A binder for this site on the archaeal 50S ribosomal protein L14e had to complement a surface rich in lysine and arginine, interspersed with polar loops and a small hydrophobic patch. Covering such a surface strips water from charged and polar groups, which then need new partners. All structures and outcomes described here were computed, and none was tested by experiment.

Target sequence: MIDAGRVCTKKTGRDTGERCVIINVLDDTFVEIVTKGRKQARKVNISHLVPLDQTVDPKSEEQIKAALSTA

Starting binder sequence: NLRIFEGDLEILIEAVGGDASQEDVLDYVDDAIDTLRDMRLPGAGSSLERLERIRRAAESPAALEELRRDAAGFERRARRILREVRALAAAQ

Predicted complex (target, then binder):
């Protein structure tokens, strides 16, 4: 399920396999994510994400940081 | 899937026309290339080559800056690729 706070992995791009957290759902095609390796949130096509069975509070930097540190 | 490719090109256009990082632009063009390859469309070679040229241009900060100077021209080129891929998909 694609929703704010969803932990995902990237299936394409230079950061394939990296964990990310959805912080905002823009529409049925795009979301904004954060990753450990980049400071700013960025827009991404939902089709390039694999949702995991984990959610966090998208407004909690602490929960996001913890989720991004787990393998 | 054609819908996925459309989204990939839309986000690439927005990234070049805006202030997305070089790293993000490279990710978006790589996404578009991967999606087009996965569609396995006969005749897509020229569209793939045009995307490959865009990727090479984005790998240099100076060349990316040149692309951004004519963002409207870039958008026209990207939408031309989309029209060509749509036509190839419709022929299936």
């Amino acid at each position: 399920m694609i929703d704010a706070g969803r932990v995902c992995t990237k299936k394409t791009g230079r950061d394939t396999g990296e964990r990310c957290v959805i912080i905002n759902v823009l529409d049925d095609t795009f979301v904004e994510i954060v990753t450990k390796g980049r400071k700013q949130a960025r827009k991404v096509n939902i089709s390039h994400l694999v949702p995991l069975d984990q959610t966090v509070d998208p407004k909690s930097e602490e929960q996001i940081k913890a989720a991004l540190s787990t393998a | 899937n054609l819908r996925i490719f459309e989204g990939d090109l839309e986000i690439l256009i927005e990234a070049v026309g805006g202030d997305a990082s070089q790293e993000d632009v490279l990710d978006y063009v790589d996404d578009a290339i991967d999606t087009l390859r996965d569609m396995r469309l006969p005749g897509a070679g020229s569209s793939l080559e045009r995307l490959e040229r865009i990727r090479r241009a984005a790998e240099s900060p100076a060349a990316l800056e040149e692309l951004r100077r004519d963002a409207a021209g870039f958008e026209r080129r990207a939408r031309r690729i989309l029209r060509e891929v749509r036509a190839l998909a419709a022929a299936q």

The 92-residue minibinder met the target mainly through two helices. Helix 1 lay against target Phe30 and the stretch from Lys43 to His48, while helix 2 presented acidic side chains to target Thr12, Arg38 and Arg42. Each variant was made from the best binder so far, called the working design, and compared with it.

## Variant 1: positions 8 and 35

With threonine in place of Asp8 and glutamine in place of Thr35, the design behaved in prediction as a severely compromised binder. Asp8, on helix 1, had hydrogen-bonded to target Asn45 and His48, whereas Thr35, on helix 2, had only grazed that histidine. No reliable binding arrangement emerged, and the two effects could not be separated.

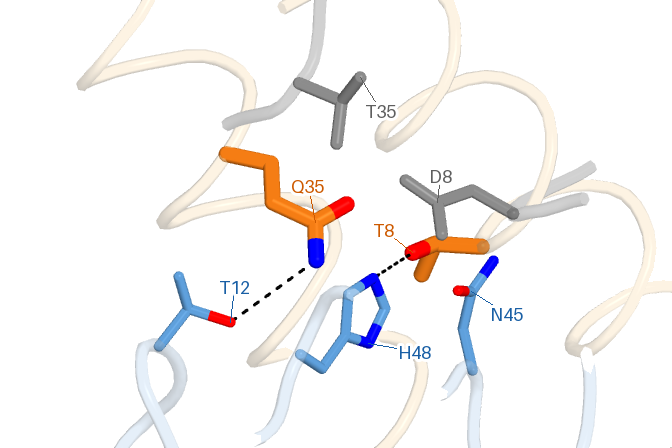
Threonine in place of Asp8 and glutamine in place of Thr35, with old side chains gray, new ones orange, and target Thr12, Asn45 and His48 blue. Here and below, any dashes link polar atoms that lie close in one sampled model; the text goes by what most predictions agree on, which may be fewer bonds.

## Variant 2: position 8

After the single substitution of threonine in place of Asp8, predicted affinity was greatly reduced. Again the binder could not be placed with confidence, so this change was sufficient without the one at position 35. Threonine is uncharged and branches close to the backbone, and probably could not reproduce the carboxylate's hydrogen bonds.

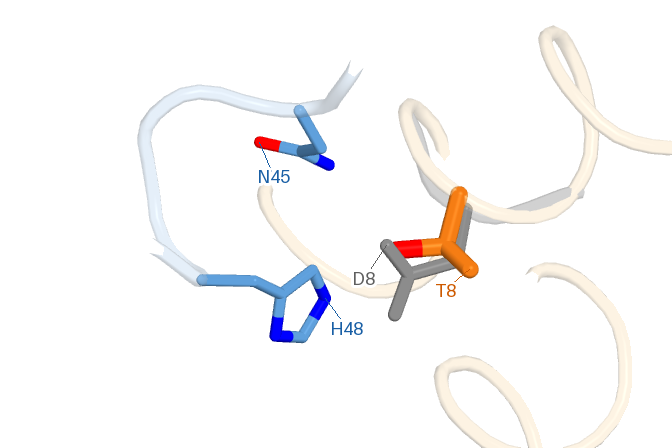
Threonine in place of Asp8, overlaid on the earlier design's pose beside target Asn45 and His48.

## Variant 3: positions 26 and 28

Valine in place of Leu26, together with asparagine in place of Tyr28, was predicted to benefit binding. On helix 2, Val26 rested against target Arg14, which leucine had scarcely reached, while Asn28 gave up the tyrosine's hydrogen bond to the backbone of target Lys43. Binder Glu23 gained a backbone hydrogen bond with target Arg14, and binder Asp27 and Asp30 settled against target Arg42 and Gly13, respectively. The smaller side chains may have let the helix sit closer, although neither could be credited alone. Both entered the working design.

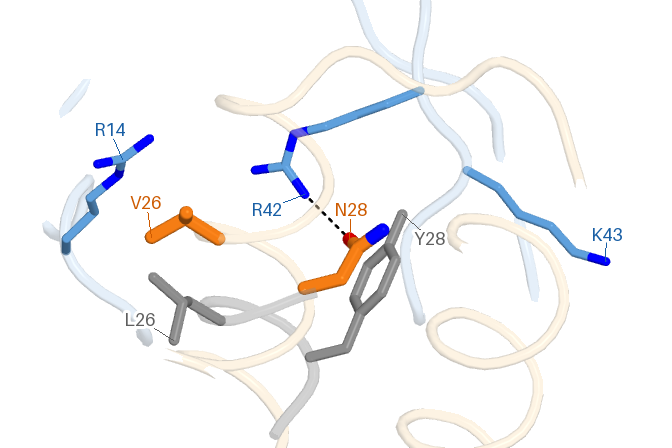
Valine in place of Leu26 and asparagine in place of Tyr28, with target Arg14, Arg42 and Lys43.

## Variant 4: position 27

For the variant with glutamate in place of Asp27, modelled affinity fell. From helix 2, the aspartate had formed salt bridges with target Arg14, Arg38 and Arg42. Glutamate kept only the last and pressed against the like-charged target Asp15. Since the charge was unchanged, the extra methylene probably carried the carboxylate out of its position among the arginines.

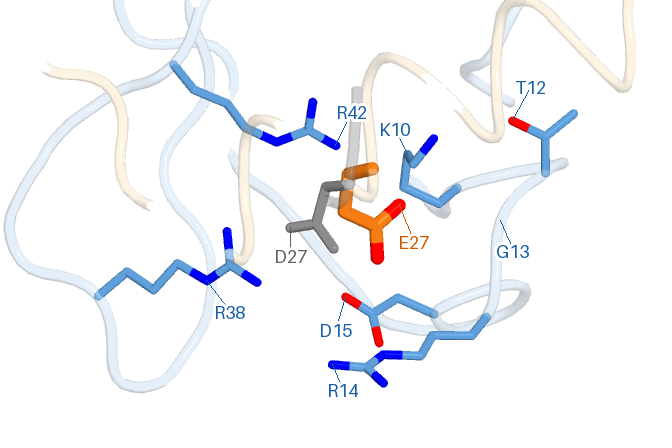
Glutamate in place of Asp27, with target residues including Arg14, Asp15, Arg38 and Arg42.

## Variant 5: position 24

With glutamine in place of Asp24, the modelled binder was about equivalent to the working design. This helix 2 position exchanged a salt bridge with target Arg38 for a hydrogen bond to the backbone of target Ala41, while staying against target Arg42. Gain and loss appeared to balance, and the substitution was not retained.

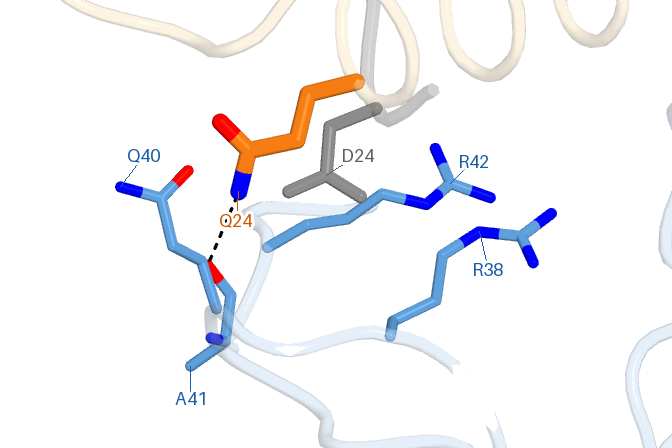
Glutamine in place of Asp24, beside target Arg38, Gln40, Ala41 and Arg42.

## Variant 6: position 24

With asparagine in place of Asp24, predicted affinity improved. The salt bridge to target Arg38 was again lost, but this amide hydrogen-bonded to the backbones of target Gln40 and Ala41 and to the Gln40 side chain. Binder loop residues Asp19 and Ser21 also gained backbone hydrogen bonds to that glutamine, although binder Ile4 lost one to target Asn45. One carbon shorter than glutamine, asparagine seemed better matched to this target loop, and it was carried forward.

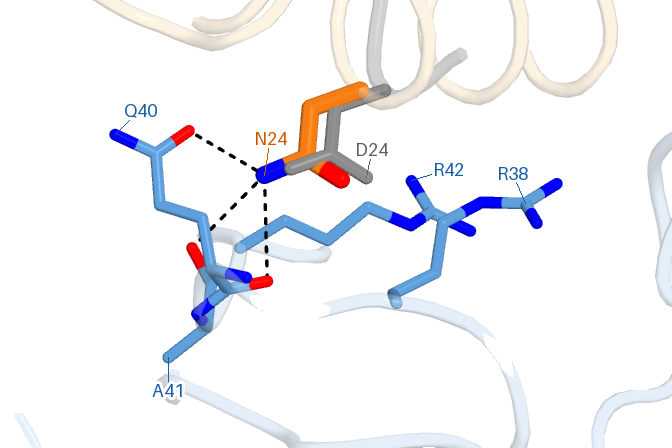
Asparagine in place of Asp24, beside target Arg38, Gln40, Ala41 and Arg42.

## Variant 7: position 11

Glutamate in place of Ile11 was predicted to be highly detrimental to binding. The helix 1 isoleucine had nestled against target Phe30, Lys43 and Val44. Glutamate formed a salt bridge with the lysine but lost the valine contact. The new ion pair probably could not repay the cost of putting a charge on a largely hydrophobic patch.

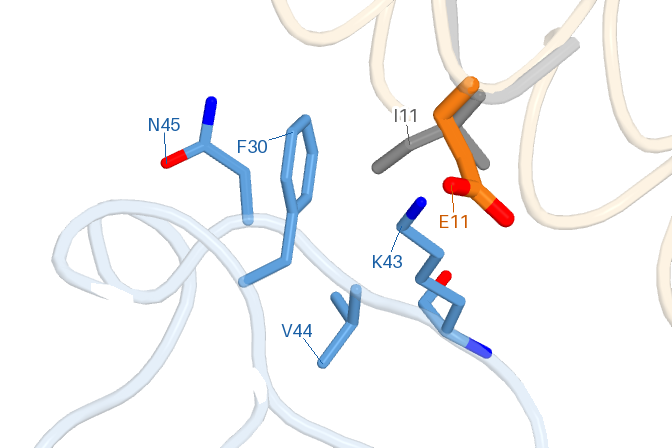
Glutamate in place of Ile11, facing target Phe30, Lys43, Val44 and Asn45.

## Variant 8: position 14

For the variant with leucine in place of Glu14, computed affinity fell. A salt bridge from helix 1 to target Lys43 gave way to a glancing contact. Unlike position 11, this position apparently favored meeting the lysine through its charge.

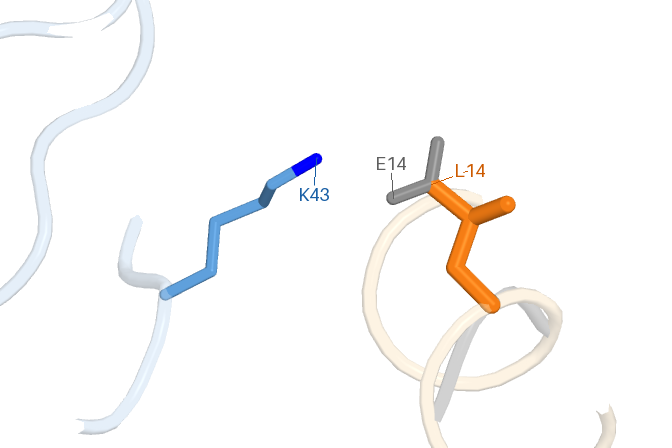
Leucine in place of Glu14, next to target Lys43.

## Variant 9: position 27

With proline in place of Asp27, the design was modelled as a compromised binder. Proline stayed against target Arg42 but forfeited all three arginine salt bridges, and several backbone hydrogen bonds to the target disappeared. A new bridge from binder Asp30 to target Arg14 evidently did not compensate. Proline, lacking a backbone NH, may also have disturbed helix 2.

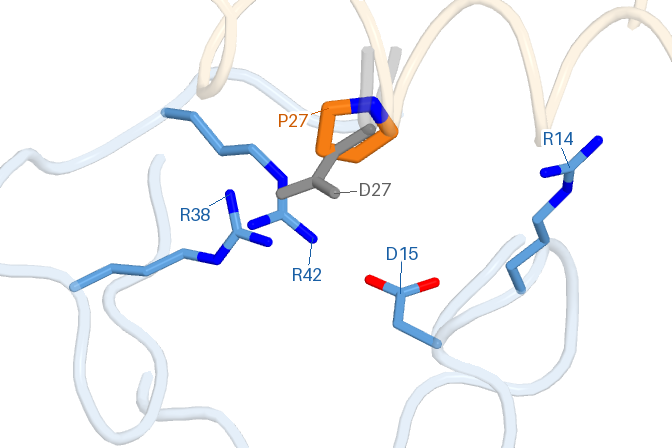
Proline in place of Asp27, among target Arg14, Asp15, Arg38 and Arg42.

## Variant 10: positions 31 and 55

With tyrosine in place of Asp31 and glutamine in place of Arg55, expected affinity was sharply reduced. Asp31, on helix 2, had formed salt bridges with target Lys10 and Arg42 and a hydrogen bond with target Thr12. Tyrosine replaced these with packing against target Thr12, Gly13, Val44 and His48. On helix 3, Gln55 removed a positive charge near target Arg14. The lost carboxylate was the more plausible cause, though this variant did not isolate it.

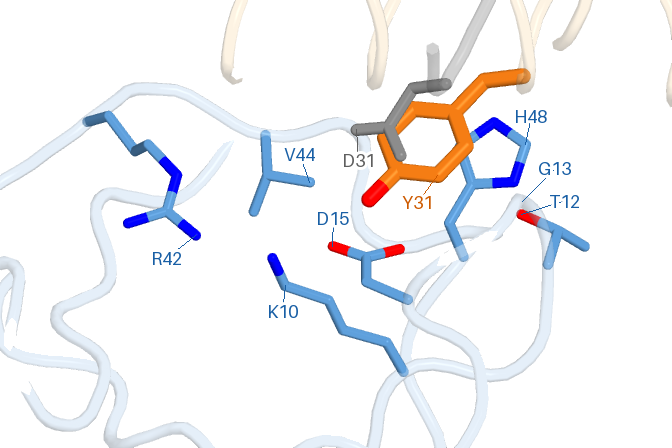
Tyrosine in place of Asp31, with target residues including Lys10, Thr12, Arg42 and His48.

## Variant 11: position 31

Tryptophan in place of Asp31 was computed to be strongly detrimental. The indole lay against target Lys10, Val44 and His48, but the aspartate's salt bridges and hydrogen bond were gone. As in the tyrosine variant, binder Asp19, Ser21 and Glu23 lost backbone hydrogen bonds to the target, suggesting that a bulky ring here also shifted the binder.

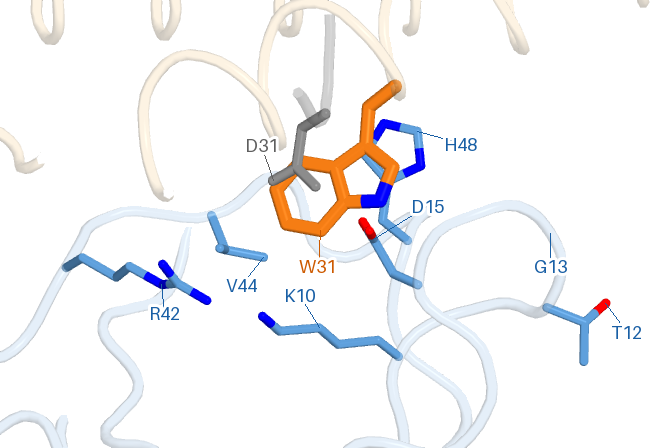
Tryptophan in place of Asp31, with target residues including Lys10, Arg42, Val44 and His48.

## Variant 12: position 8

For the variant with asparagine in place of Asp8, predicted affinity declined. In the working design, the aspartate lay against target His48 and hydrogen-bonded to it, whereas asparagine only brushed target Asn45 and His48. Because the two side chains are similar in shape, the result pointed to a role for the carboxylate itself.

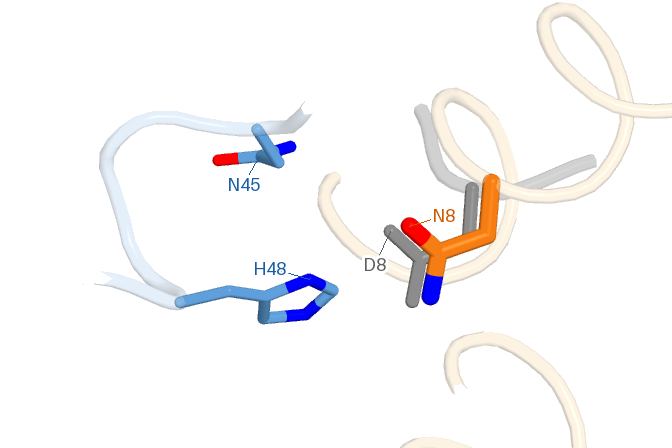
Asparagine in place of Asp8, near target Asn45 and His48.

## Variant 13: position 11

With leucine in place of Ile11, the binder behaved in prediction much like the working design. Leucine preserved the contacts with target Phe30, Lys43 and Val44, suggesting that hydrophobic character mattered more here than the exact branching. Isoleucine was kept.

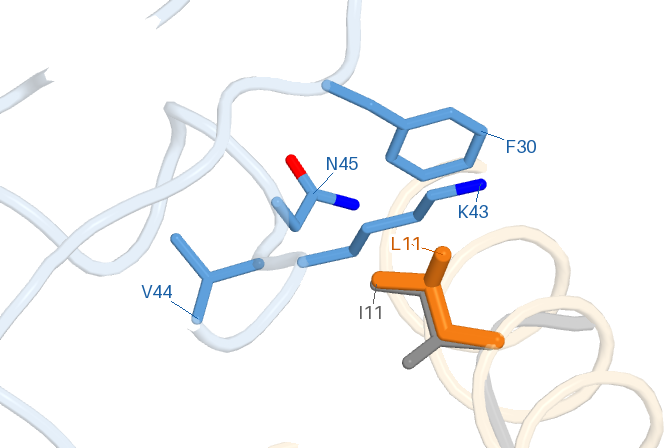
Leucine in place of Ile11, facing target Phe30, Lys43, Val44 and Asn45.

## Variant 14: position 8

With methionine in place of Asp8, modelled affinity was greatly reduced. Methionine lay against target Asn45 and His48 without hydrogen-bonding to either, and a new bond from binder Thr35 to that histidine did not rescue the variant. Together with the threonine and asparagine results, this implied that neither neutral polarity nor packing could replace the aspartate.

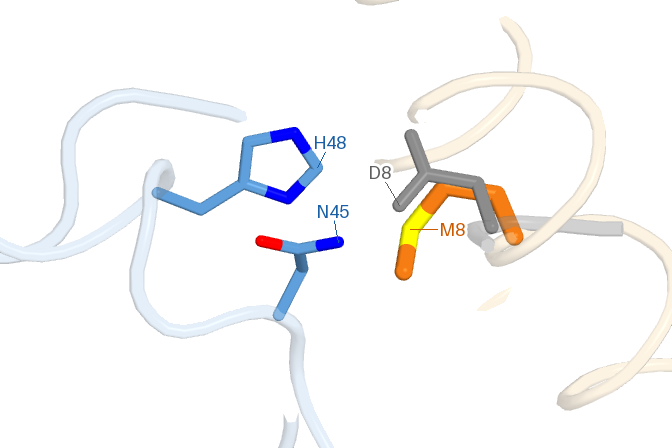
Methionine in place of Asp8, near target Asn45 and His48.

## Variant 15: position 66

Arginine in place of Glu66 was predicted to be beneficial for binding. Neither side chain at this helix 4 position made a persistent contact with the target, so the contacts did not explain the gain. Arg66 joined Asn24, Val26 and Asn28 in the working design.

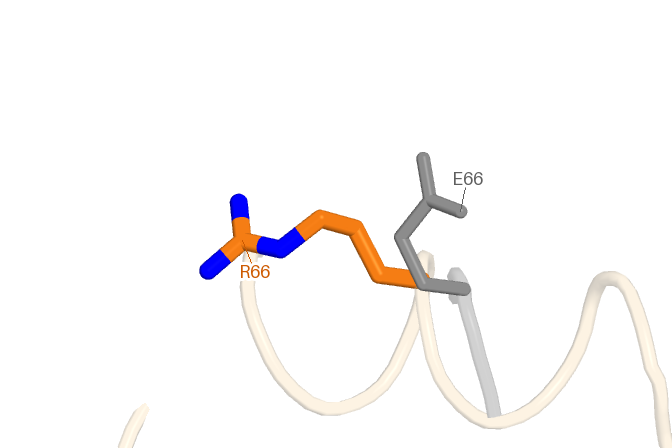
Arginine in place of Glu66, with no target residue near enough to be drawn.

## Variant 16: positions 4 and 21

For the variant with tyrosine in place of both Ile4 and Ser21, computed affinity fell steeply. On helix 1, Tyr4 kept the contact with target Ser47 and added a backbone hydrogen bond to target Asn45. In the loop, Tyr21 added packing against target Lys39 and Gln40. However, binder Asp19 lost its backbone hydrogen bond to target Gln40, and target Arg14 lost its hydrogen bond with binder Glu23 and its packing with binder Val26. Added bulk may have displaced the start of helix 2, but neither tyrosine was tested alone.

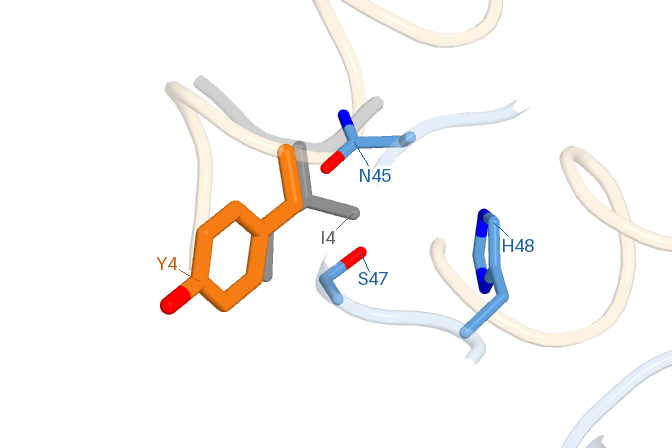
Tyrosine in place of Ile4, beside target Asn45, Ser47 and His48.

## Variant 17: positions 14 and 34

With methionine in place of Glu14 and glutamine in place of Asp34, the design was predicted to be a much poorer binder. Methionine, like leucine earlier, lost the salt bridge to target Lys43. On helix 2, Gln34 traded a hydrogen bond to the backbone of target Gly13 for contact with target Thr12. Removing two acids probably weakened the match to this basic surface, though their shares remained unresolved.

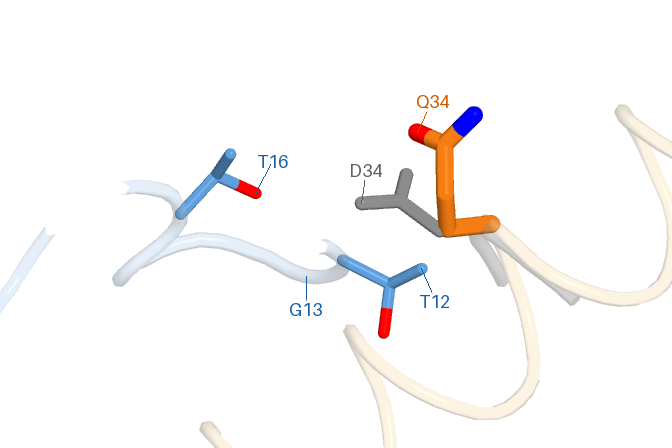
Glutamine in place of Asp34, beside target Thr12, Gly13 and Thr16.

## Variant 18: position 11

When glutamate in place of Ile11 was tried in the design carrying Arg66, predicted affinity was again greatly reduced. The salt bridge to target Lys43 reappeared, and contact with target Val44 was lost as before. Binder Glu23, Val26 and Asp27 each also lost an interaction with target Arg14, suggesting that the mismatch spread to helix 2.

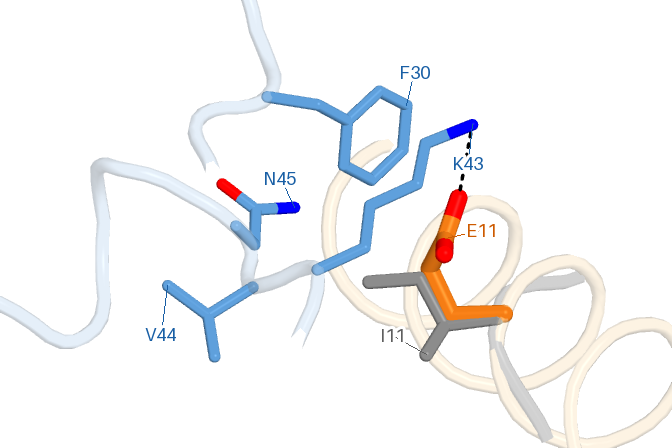
Glutamate in place of Ile11, with target Phe30, Lys43, Val44 and Asn45.

## Variant 19: position 7

Leucine in place of Gly7 was modelled as detrimental to binding. The helix 1 glycine had only skimmed target Phe30 and Asn45, and leucine made fuller contact with the phenylalanine. The contacts alone did not explain the decline, although a large side chain may have crowded the helix's approach.

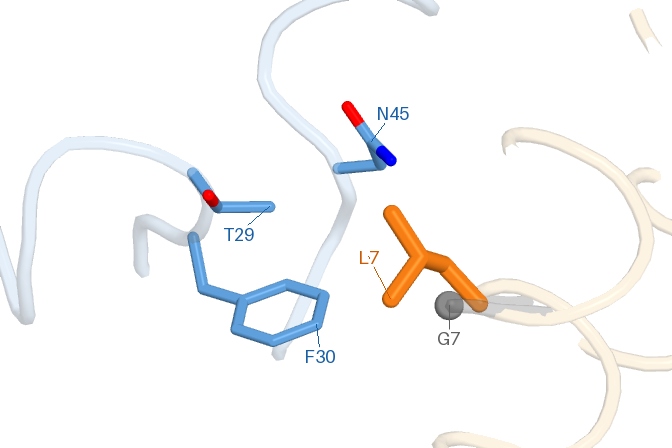
Leucine in place of Gly7, near target Thr29, Phe30 and Asn45.

## The final design and the target's preferences

The best design overall was variant 15, with asparagine in place of Asp24 and Tyr28, valine in place of Leu26, and arginine in place of Glu66. Its predicted binding was far better than that of the starting design, and its interface was modelled with confidence.

Final binder sequence: NLRIFEGDLEILIEAVGGDASQENVVDNVDDAIDTLRDMRLPGAGSSLERLERIRRAAESPAALERLRRDAAGFERRARRILREVRALAAAQ

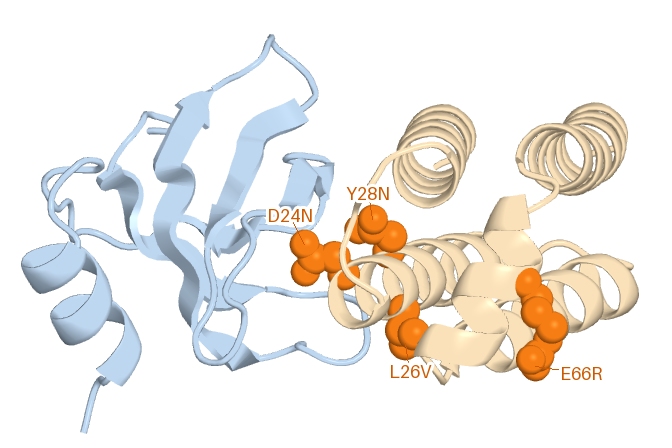
The final complex, with the target pale blue, the binder pale orange and the side chains that differ from the start as orange spheres.

The predictions favored short, well-placed acids on the binder: Asp27 among target Arg14, Arg38 and Arg42, Asp31 at target Lys10, Thr12 and Arg42, and Asp8 at target His48. They also favored binder Glu14 opposite target Lys43, and isoleucine or leucine at binder position 11 against target Phe30 and Val44. The target loop at Gln40 and Ala41 was best served by the short amide of binder Asn24. Binder Val26 and Asn28 were favored as a pair, and Arg66 for no evident structural reason.

The predictions argued against a negative charge at binder position 11, glutamate or proline at 27, aromatic rings at 31, neutral replacements at 8 or 14, leucine at 7, and paired tyrosines at 4 and 21. In these models, added bulk did not make up for lost salt bridges and hydrogen bonds.